Scientist: The target is the lysozyme inhibitor LprI-like N-terminal domain-containing protein from uncultured Sulfurovum sp. The two sequences are:

Target: MKKTITLCLALLLGTSIYALAEGGIECKEDGTQMEMNKCAYDDFLRADRELNHIYQALRRAKRENILYLRNLRKAQKAWLVYRDADLDAQFSCEGGDLRSCFGSMYGLSLNSAKAELTNQRIKILREQLEEANL

Starting binder: MNEELIDELIDLLLDYVDENPSPEAIEAVREIIKSLQEVKESGKKFDRIAEIIEEAKEKGIDPEELQRKFEEAKKEQ

In silico complex, binder last:
């Protein structure tokens, strides 16, 4: 069975309980731990939207180069697998008790790391987009 | 809304041609993706997307999920 994974579906397939958590929690930098965790989640969502924006702009700019489009699609799928595996390694927790492993800052730490990896990918693709627009 | 559908259709088409890399399929997919990008830029209606999907089918480009994805998006309109 063929799987089609878009950047939008990647958000909906989130593996973190904080990725699907409470829509009523507000980001407050000086709030409860849950409110501060929301700030990191919002940072990740902003990075994810920017990555998708740049990715789609690249596909538009390179629309006549089917080999590039095929290779970019494969690269992006591989990058998503890499990102999630790297986060799994960073947040390894024997026994699964996240509070024992990482305390109450787990959500903030996870989403901050995810945003950082996403920002690194943005930088790489933005350079290709700038080159394509010359 | 239409932009997200077009992006997903392009994903399916690129995956399809990777699995079916005949020169004819590659050229057909290139033209189909170009047409979808033009619709995305112009903001045209679902009717134009449906026409492009039918053109793809006529050229033998018919990924299993292409029509299903379009029908899902149509119900959300």
């Amino acid at each position: 069975m063929k799987k089609t994974i878009t950047l939008c579906l990647a958000l909906l397939l989130g593996t973190s309980i904080y990725a699907l958590a409470e829509g009523g929690i507000e980001c407050k930098e000086d709030g409860t731990q849950m409110e501060m965790n929301k700030c990191a989640y919002d940072d990740f969502l902003r990075a994810d939207r920017e990555l998708n924006h740049i990715y789609q702009a690249l596909r538009r700019a390179k629309r006549e180069n089917i080999l590039y489009l095929r290779n970019l699609r494969k690269a992006q799928k591989a990058w998503l697998v890499y990102r999630d595996a790297d986060l799994d390694a960073q947040f390894s927790c024997e026994g699964g008790d996240l509070r024992s492993c990482f305390g109450s800052m787990y959500g903030l730490s996870l989403n901050s790391a995810k945003a950082e990896l996403t920002n690194q990918r943005i930088k790489i693709l933005r350079e290709q987009l700038e080159e394509a627009n010359l | 809304m239409n932009e997200e559908l077009i992006d997903e259709l392009i994903d399916l088409l690129l995956d399809y041609v990777d699995e079916n890399p005949s020169p004819e399929a590659i050229e057909a997919v290139r033209e189909i993706i170009k047409s979808l990008q033009e619709v995305k830029e112009s903001g045209k209606k679902f009717d134009r997307i449906a026409e492009i999907i039918e053109e793809a089918k006529e050229k033998g480009i018919d990924p299993e999920e292409l029509q299903r994805k379009f029908e899902e998006a149509k119900k959300e309109q």

Colleague: Every structure and every verdict on binding we discuss is computed; nothing here has been measured.

Scientist: Round one, then. Say we engineer E8V and E41D into the starting binder, on helices 1 and 2. Gain, loss, or no real change in binding?

Colleague: A predicted gain, so both mutations carry forward. Binder E8 only grazes the target's L9, and V8 has no steady contact at all. D41 keeps what E41 had: packing and a salt bridge with the target's R60. The pose shifts too. Binder D18 now packs on target R70, while L14 loses R70 and K34 loses its salt bridge with E64. The contacts don't explain the gain, and neither mutation can claim it alone.

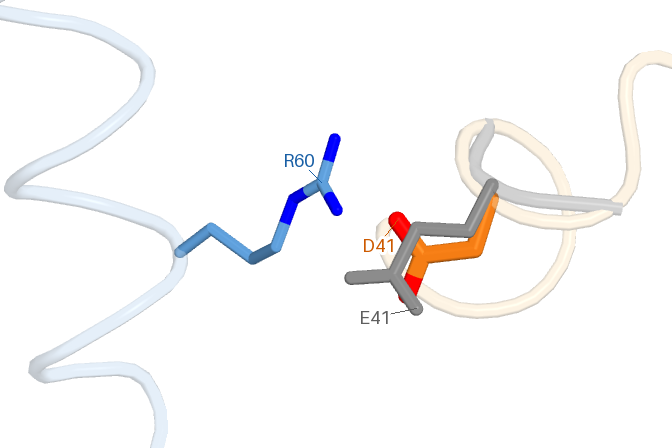
E41D beside the target's R60 (blue), with the old side chain in gray and the new one in orange. The close-ups each come from a single predicted structure, whose polar contacts are dashed; the text follows the consensus of the predictions, so the two can differ.

Scientist: Next is Q37Y, on helix 2. How's predicted binding affected?

Colleague: Positively, and Y37 joins the running best. Binder Q37 sits near the target's R59, R60 and R63 without settling on any of them. Y37 packs on R60 and R63, probably because an aromatic ring can lie against positively charged arginines. The model does lose the salt bridge from binder R30 to target E64, a cost that seems to be outweighed.

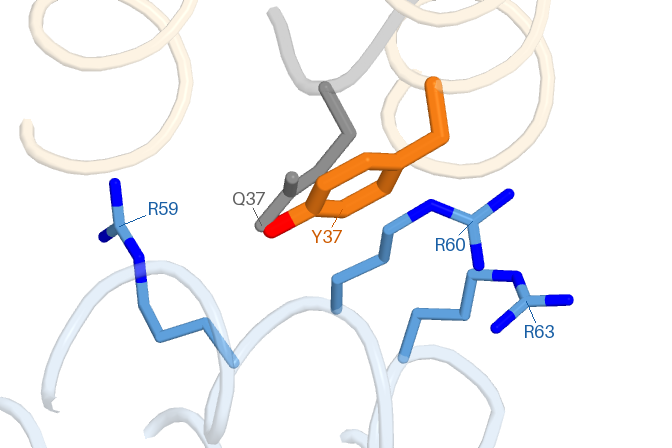
Q37Y, with the target's R59, R60 and R63.

Scientist: Is the E54K variant, on helix 3, an improvement over the running best?

Colleague: No, it's predicted to be on par, so E54 stays. Neither the glutamate nor the lysine has a steady contact with the target. Even a full reversal of charge seems to matter little this far from the interface.

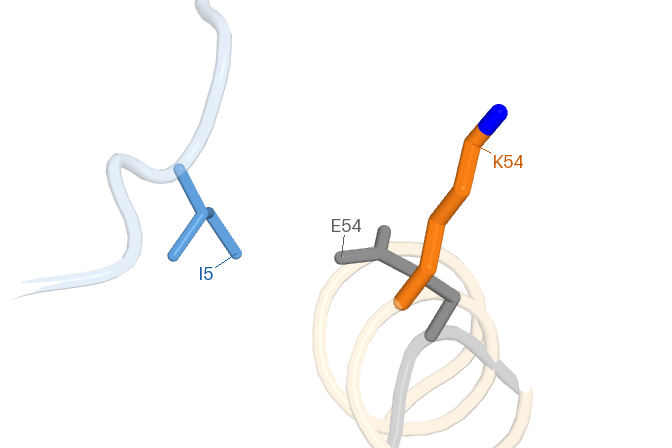
E54K, with the target's I5 as the residue drawn.

Scientist: Back to helix 1. Say we engineer D7W into the binder. Gain, loss, or no real change?

Colleague: A loss, by the prediction, and D7 stays. W7 keeps both of D7's contacts, packing on the target's Q56 and a backbone hydrogen bond to R59, but adds none. Elsewhere, binder D15 loses its salt bridge with target K77, and D18 no longer packs on K74. My inference is that the large indole brings bulk to this spot without earning any new contact.

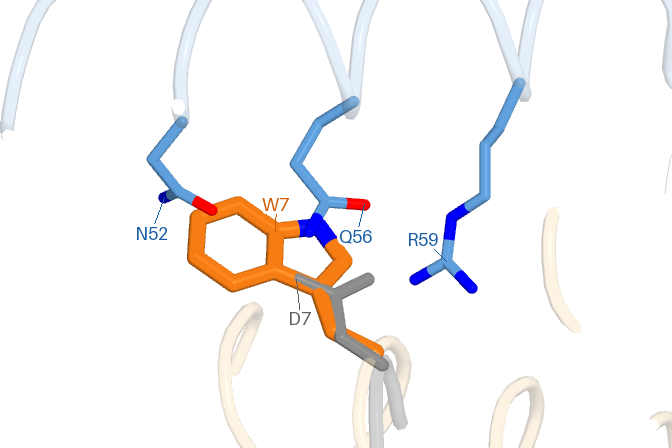
D7W, with the target's N52, Q56 and R59.

Scientist: What about D41E, which puts the original glutamate back on helix 2? How's binding affected?

Colleague: Very negatively, according to the prediction, so D41 stays. The contacts don't explain it: D41 has a salt bridge with target R60, and E41 has that plus packing on the same arginine. The charge is the same, so the extra length of glutamate may be what suits this pose badly, but that's a guess.

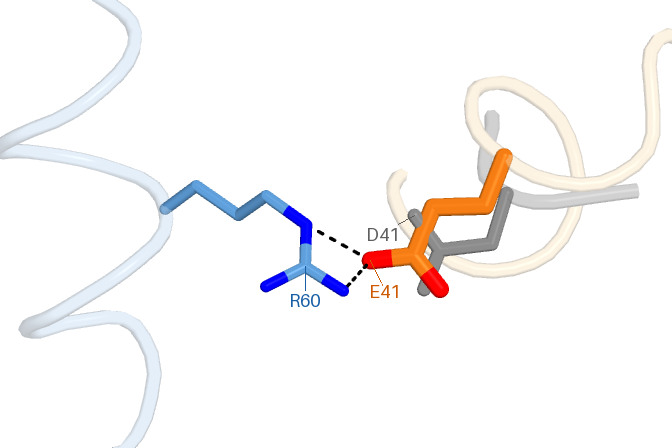
D41E, with the target's R60.

Scientist: Now a pair: L14Y on helix 1 and I26L on helix 2. Is that variant an improvement over the running best?

Colleague: No, it's a large step backward in the predictions, and both mutations are dropped. In the running best, L14 packs on the target's L69 and R73, and I26 packs on I66. With both changed, the model can't place the binder reliably, so there are no new contacts to read. The pair alone doesn't say which mutation does the damage.

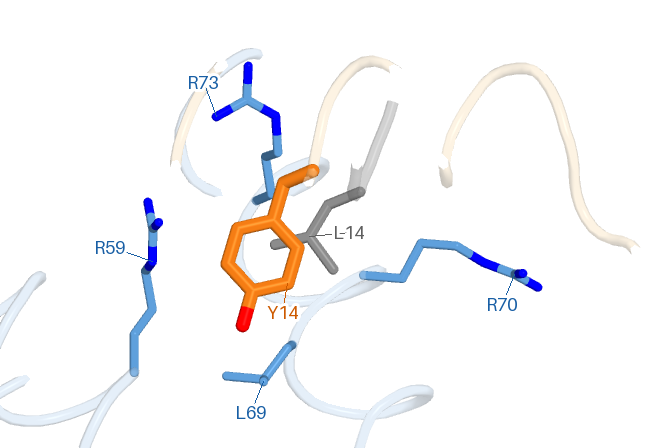
L14Y, with the target's R59, L69, R70 and R73.

Scientist: Say we engineer Y37F, which only removes the tyrosine's hydroxyl. Gain, loss, or no real change?

Colleague: A predicted loss, and Y37 stays. F37 still packs on target R60 and R63, and even adds R59, so the contact list doesn't account for the result. The missing piece is a polar hydroxyl, which may be worth having among so many charged groups.

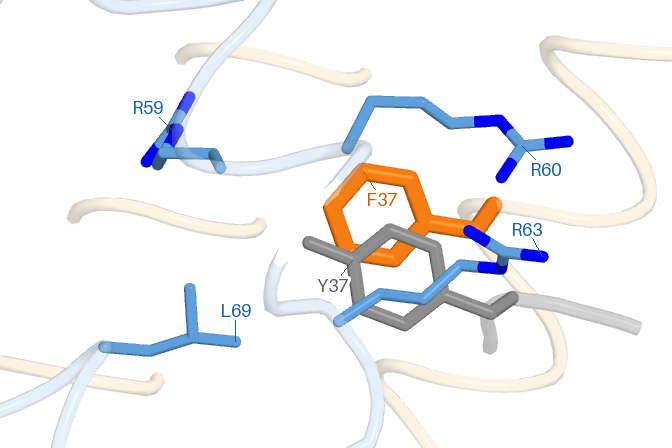
Y37F, with the target's R59, R60, R63 and L69.

Scientist: Position 7 again, this time D7Q. How's binding affected?

Colleague: Positively, by the prediction, and Q7 joins the running best. It keeps the packing on target Q56 and the backbone hydrogen bond to R59, then adds a side-chain hydrogen bond to R59. That extra bond from a polar, uncharged group may be what helps. The pose also shifts: binder D11 gains a backbone hydrogen bond to target R73 but stops packing on it, D18 trades packing on R70 for a salt bridge with R73, R30 packs on E64, and D15 loses K77.

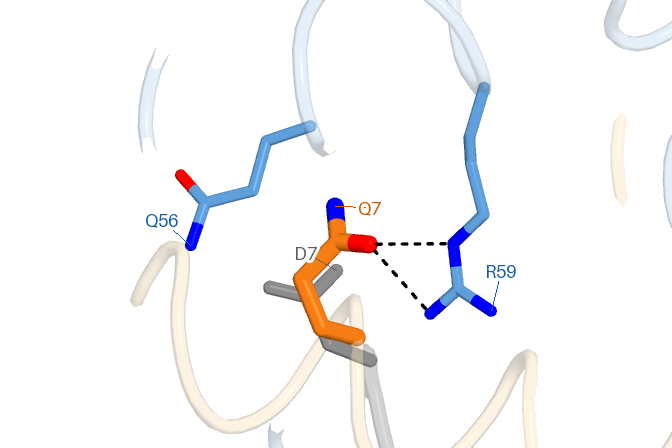
D7Q, with the target's Q56 and R59.

Scientist: With Q7 in place, is the Y37F variant an improvement now?

Colleague: No, it's a step backward again, and this time the predicted drop is large. Y37 stays. F37 packs on target R59, R60 and R63 and gains a backbone hydrogen bond to R60. Meanwhile binder D18 loses its salt bridge with target R73, and R30 comes off E64. Losing the hydroxyl remains the simplest suspect, since it's the only thing removed both times.

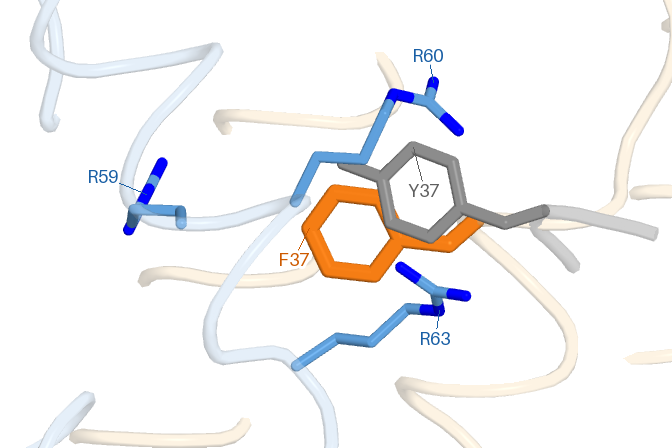
Y37F in the binder carrying Q7, with the target's R59, R60 and R63.

Scientist: Say we engineer P23F and R30L together, both on helix 2. Gain, loss, or no real change?

Colleague: A large predicted loss, so P23 and R30 stay. P23 has no steady contact with the target, whereas R30 packs on target E64 and I66. The double variant gives no dependable pose. Leucine can't offer E64 a positive charge, which may contribute, but the round doesn't separate the two mutations.

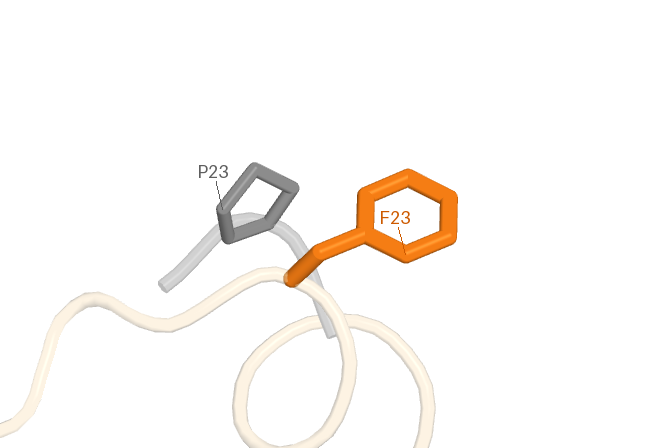
P23F, with no target residue close enough to be drawn.

Scientist: Another pair, on helix 1: V17I with D18Q. How's binding affected?

Colleague: Negatively, the prediction says, and neither is kept. I17 packs on target I66 and R70 just as V17 does. Q18 still packs on R70, but the salt bridges from D18 to R70 and R73 are gone, as expected when a negative charge is removed. That's a plausible cause, though the pose shifts and the mutations came together.

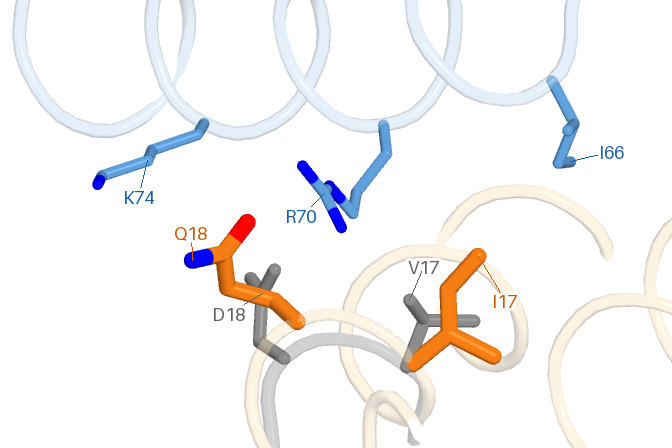
V17I and D18Q, with the target's I66, R70 and K74.

Scientist: Is R30I, on its own this time, an improvement over the running best?

Colleague: No, it's predicted to be far worse, and R30 stays. I30 still packs on target I66 but loses E64, probably because it has no charge to offer that glutamate. The pose shifts as well: binder I26 loses I66, and D18 loses its salt bridge with R73.

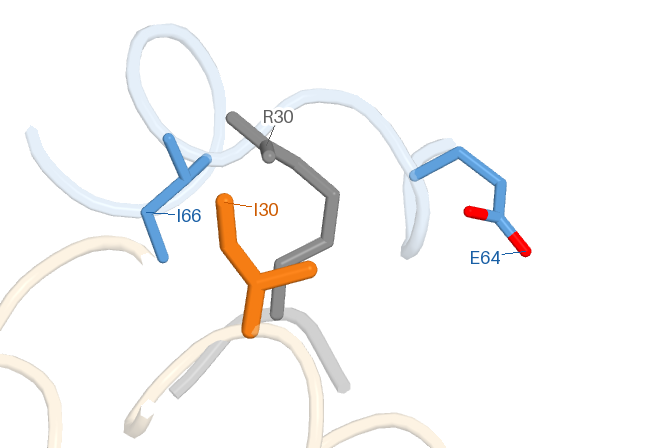
R30I, with the target's E64 and I66.

Scientist: Say we engineer D11M on helix 1 and R30K on helix 2. Gain, loss, or no real change?

Colleague: A loss in the predictions, so D11 and R30 both stay. K30 keeps the packing on target E64 and I66. M11 keeps only the backbone hydrogen bond to R73, because an uncharged side chain can't form D11's salt bridges with R59 and R73. That makes D11M the likelier culprit, though the pair doesn't prove it.

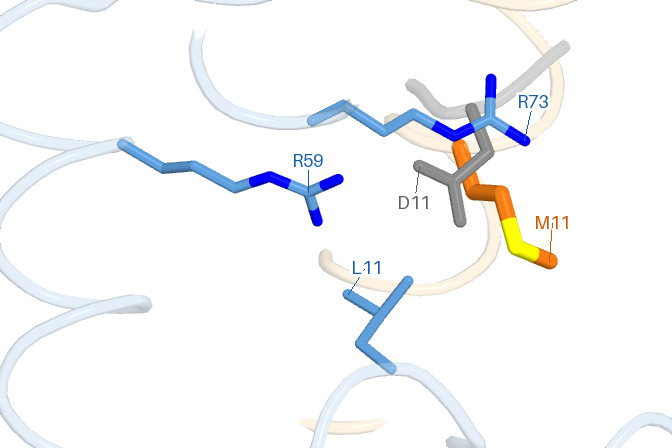
D11M, with the target's L11, R59 and R73.

Scientist: Then L14Y without I26L. How's binding affected?

Colleague: Very negatively, as modelled, and L14 stays. Once more there's no trustworthy pose, so this mutation alone is enough to upset the prediction. L14 packs on target L69 and R73, and a larger, more polar tyrosine probably doesn't suit that space.

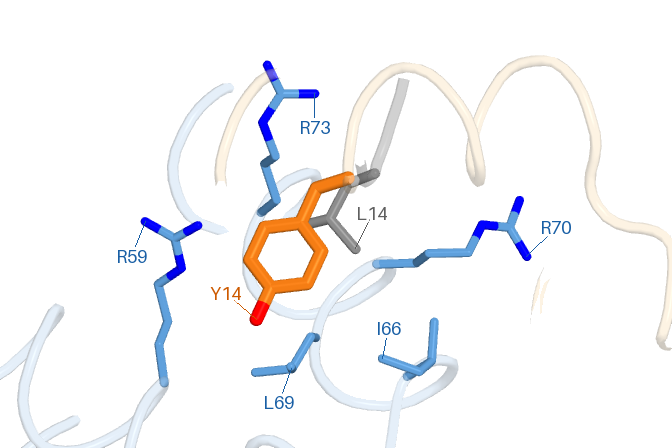
L14Y, with the target's R59, I66, L69, R70 and R73.

Scientist: Is the variant with Q7D and D18H an improvement?

Colleague: No, it's a predicted step backward, and Q7 and D18 stay. D7 swaps the side-chain hydrogen bond to target R59 for a salt bridge, keeping its other contacts. H18 packs on R70 and K74 but loses the salt bridges with R70 and R73, as you'd expect without the aspartate's negative charge. Either mutation could be contributing.

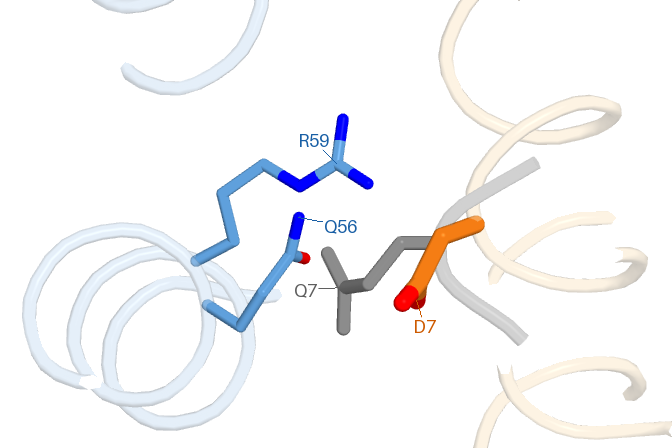
Q7D, with the target's Q56 and R59.

Scientist: And K40R, on helix 2. Say we engineer that in: gain, loss, or no real change?

Colleague: A predicted loss, and K40 stays. K40 only skims the target's R60, while R40 puts its positive charge close to that arginine. Like charges repel, which may be the trouble. Binder V8 picks up packing on target I5, but that doesn't rescue it.

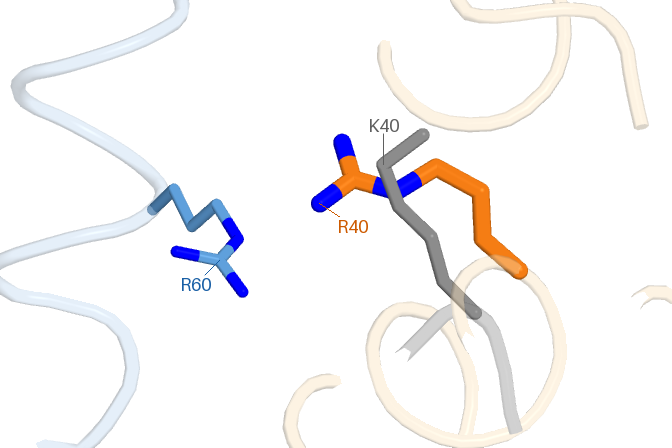
K40R, with the target's R60.

Scientist: So which design is the overall best?

Colleague: The one carrying D7Q, E8V, Q37Y and E41D, predicted to bind far better than the starting binder.

Final binder: MNEELIQVLIDLLLDYVDENPSPEAIEAVREIIKSLYEVKDSGKKFDRIAEIIEEAKEKGIDPEELQRKFEEAKKEQ

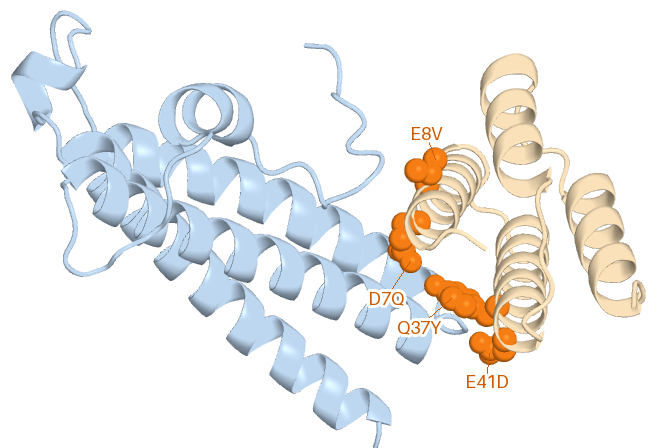
The whole final complex, target in pale blue and binder in pale orange, with the side chains that differ from the start as orange spheres.

Scientist: What does this target want from a binder?

Colleague: Mostly negative charge facing its arginines. The predictions favor aspartates at 11, 15 and 18 on helix 1, which form salt bridges among target R59, R70 and R73, and D41 on helix 2 for R60. Replacing D11 or D18 went with a loss each time, but always alongside another mutation, so that lesson is tentative. D15 was never varied. At 41, charge isn't the whole story, since glutamate scores far worse there.

Scientist: And the other positions?

Colleague: Position 7 favors a polar glutamine over aspartate or tryptophan. Position 14 wants leucine against target L69 and R73, not tyrosine. I26 and V17 supply greasy contacts to I66, though neither was tested alone. Position 30 favors arginine, which reaches both E64 and I66; isoleucine is predicted to be much worse, and lysine is unresolved. Position 37 wants tyrosine, hydroxyl included, over R60 and R63.

Scientist: What should be avoided?

Colleague: Bulk that earns no contact, greasy side chains where a charge is doing work, and extra positive charge near R60. And a longer contact list isn't proof of a better binder: Y37F and D41E both add contacts, and both are predicted to lose.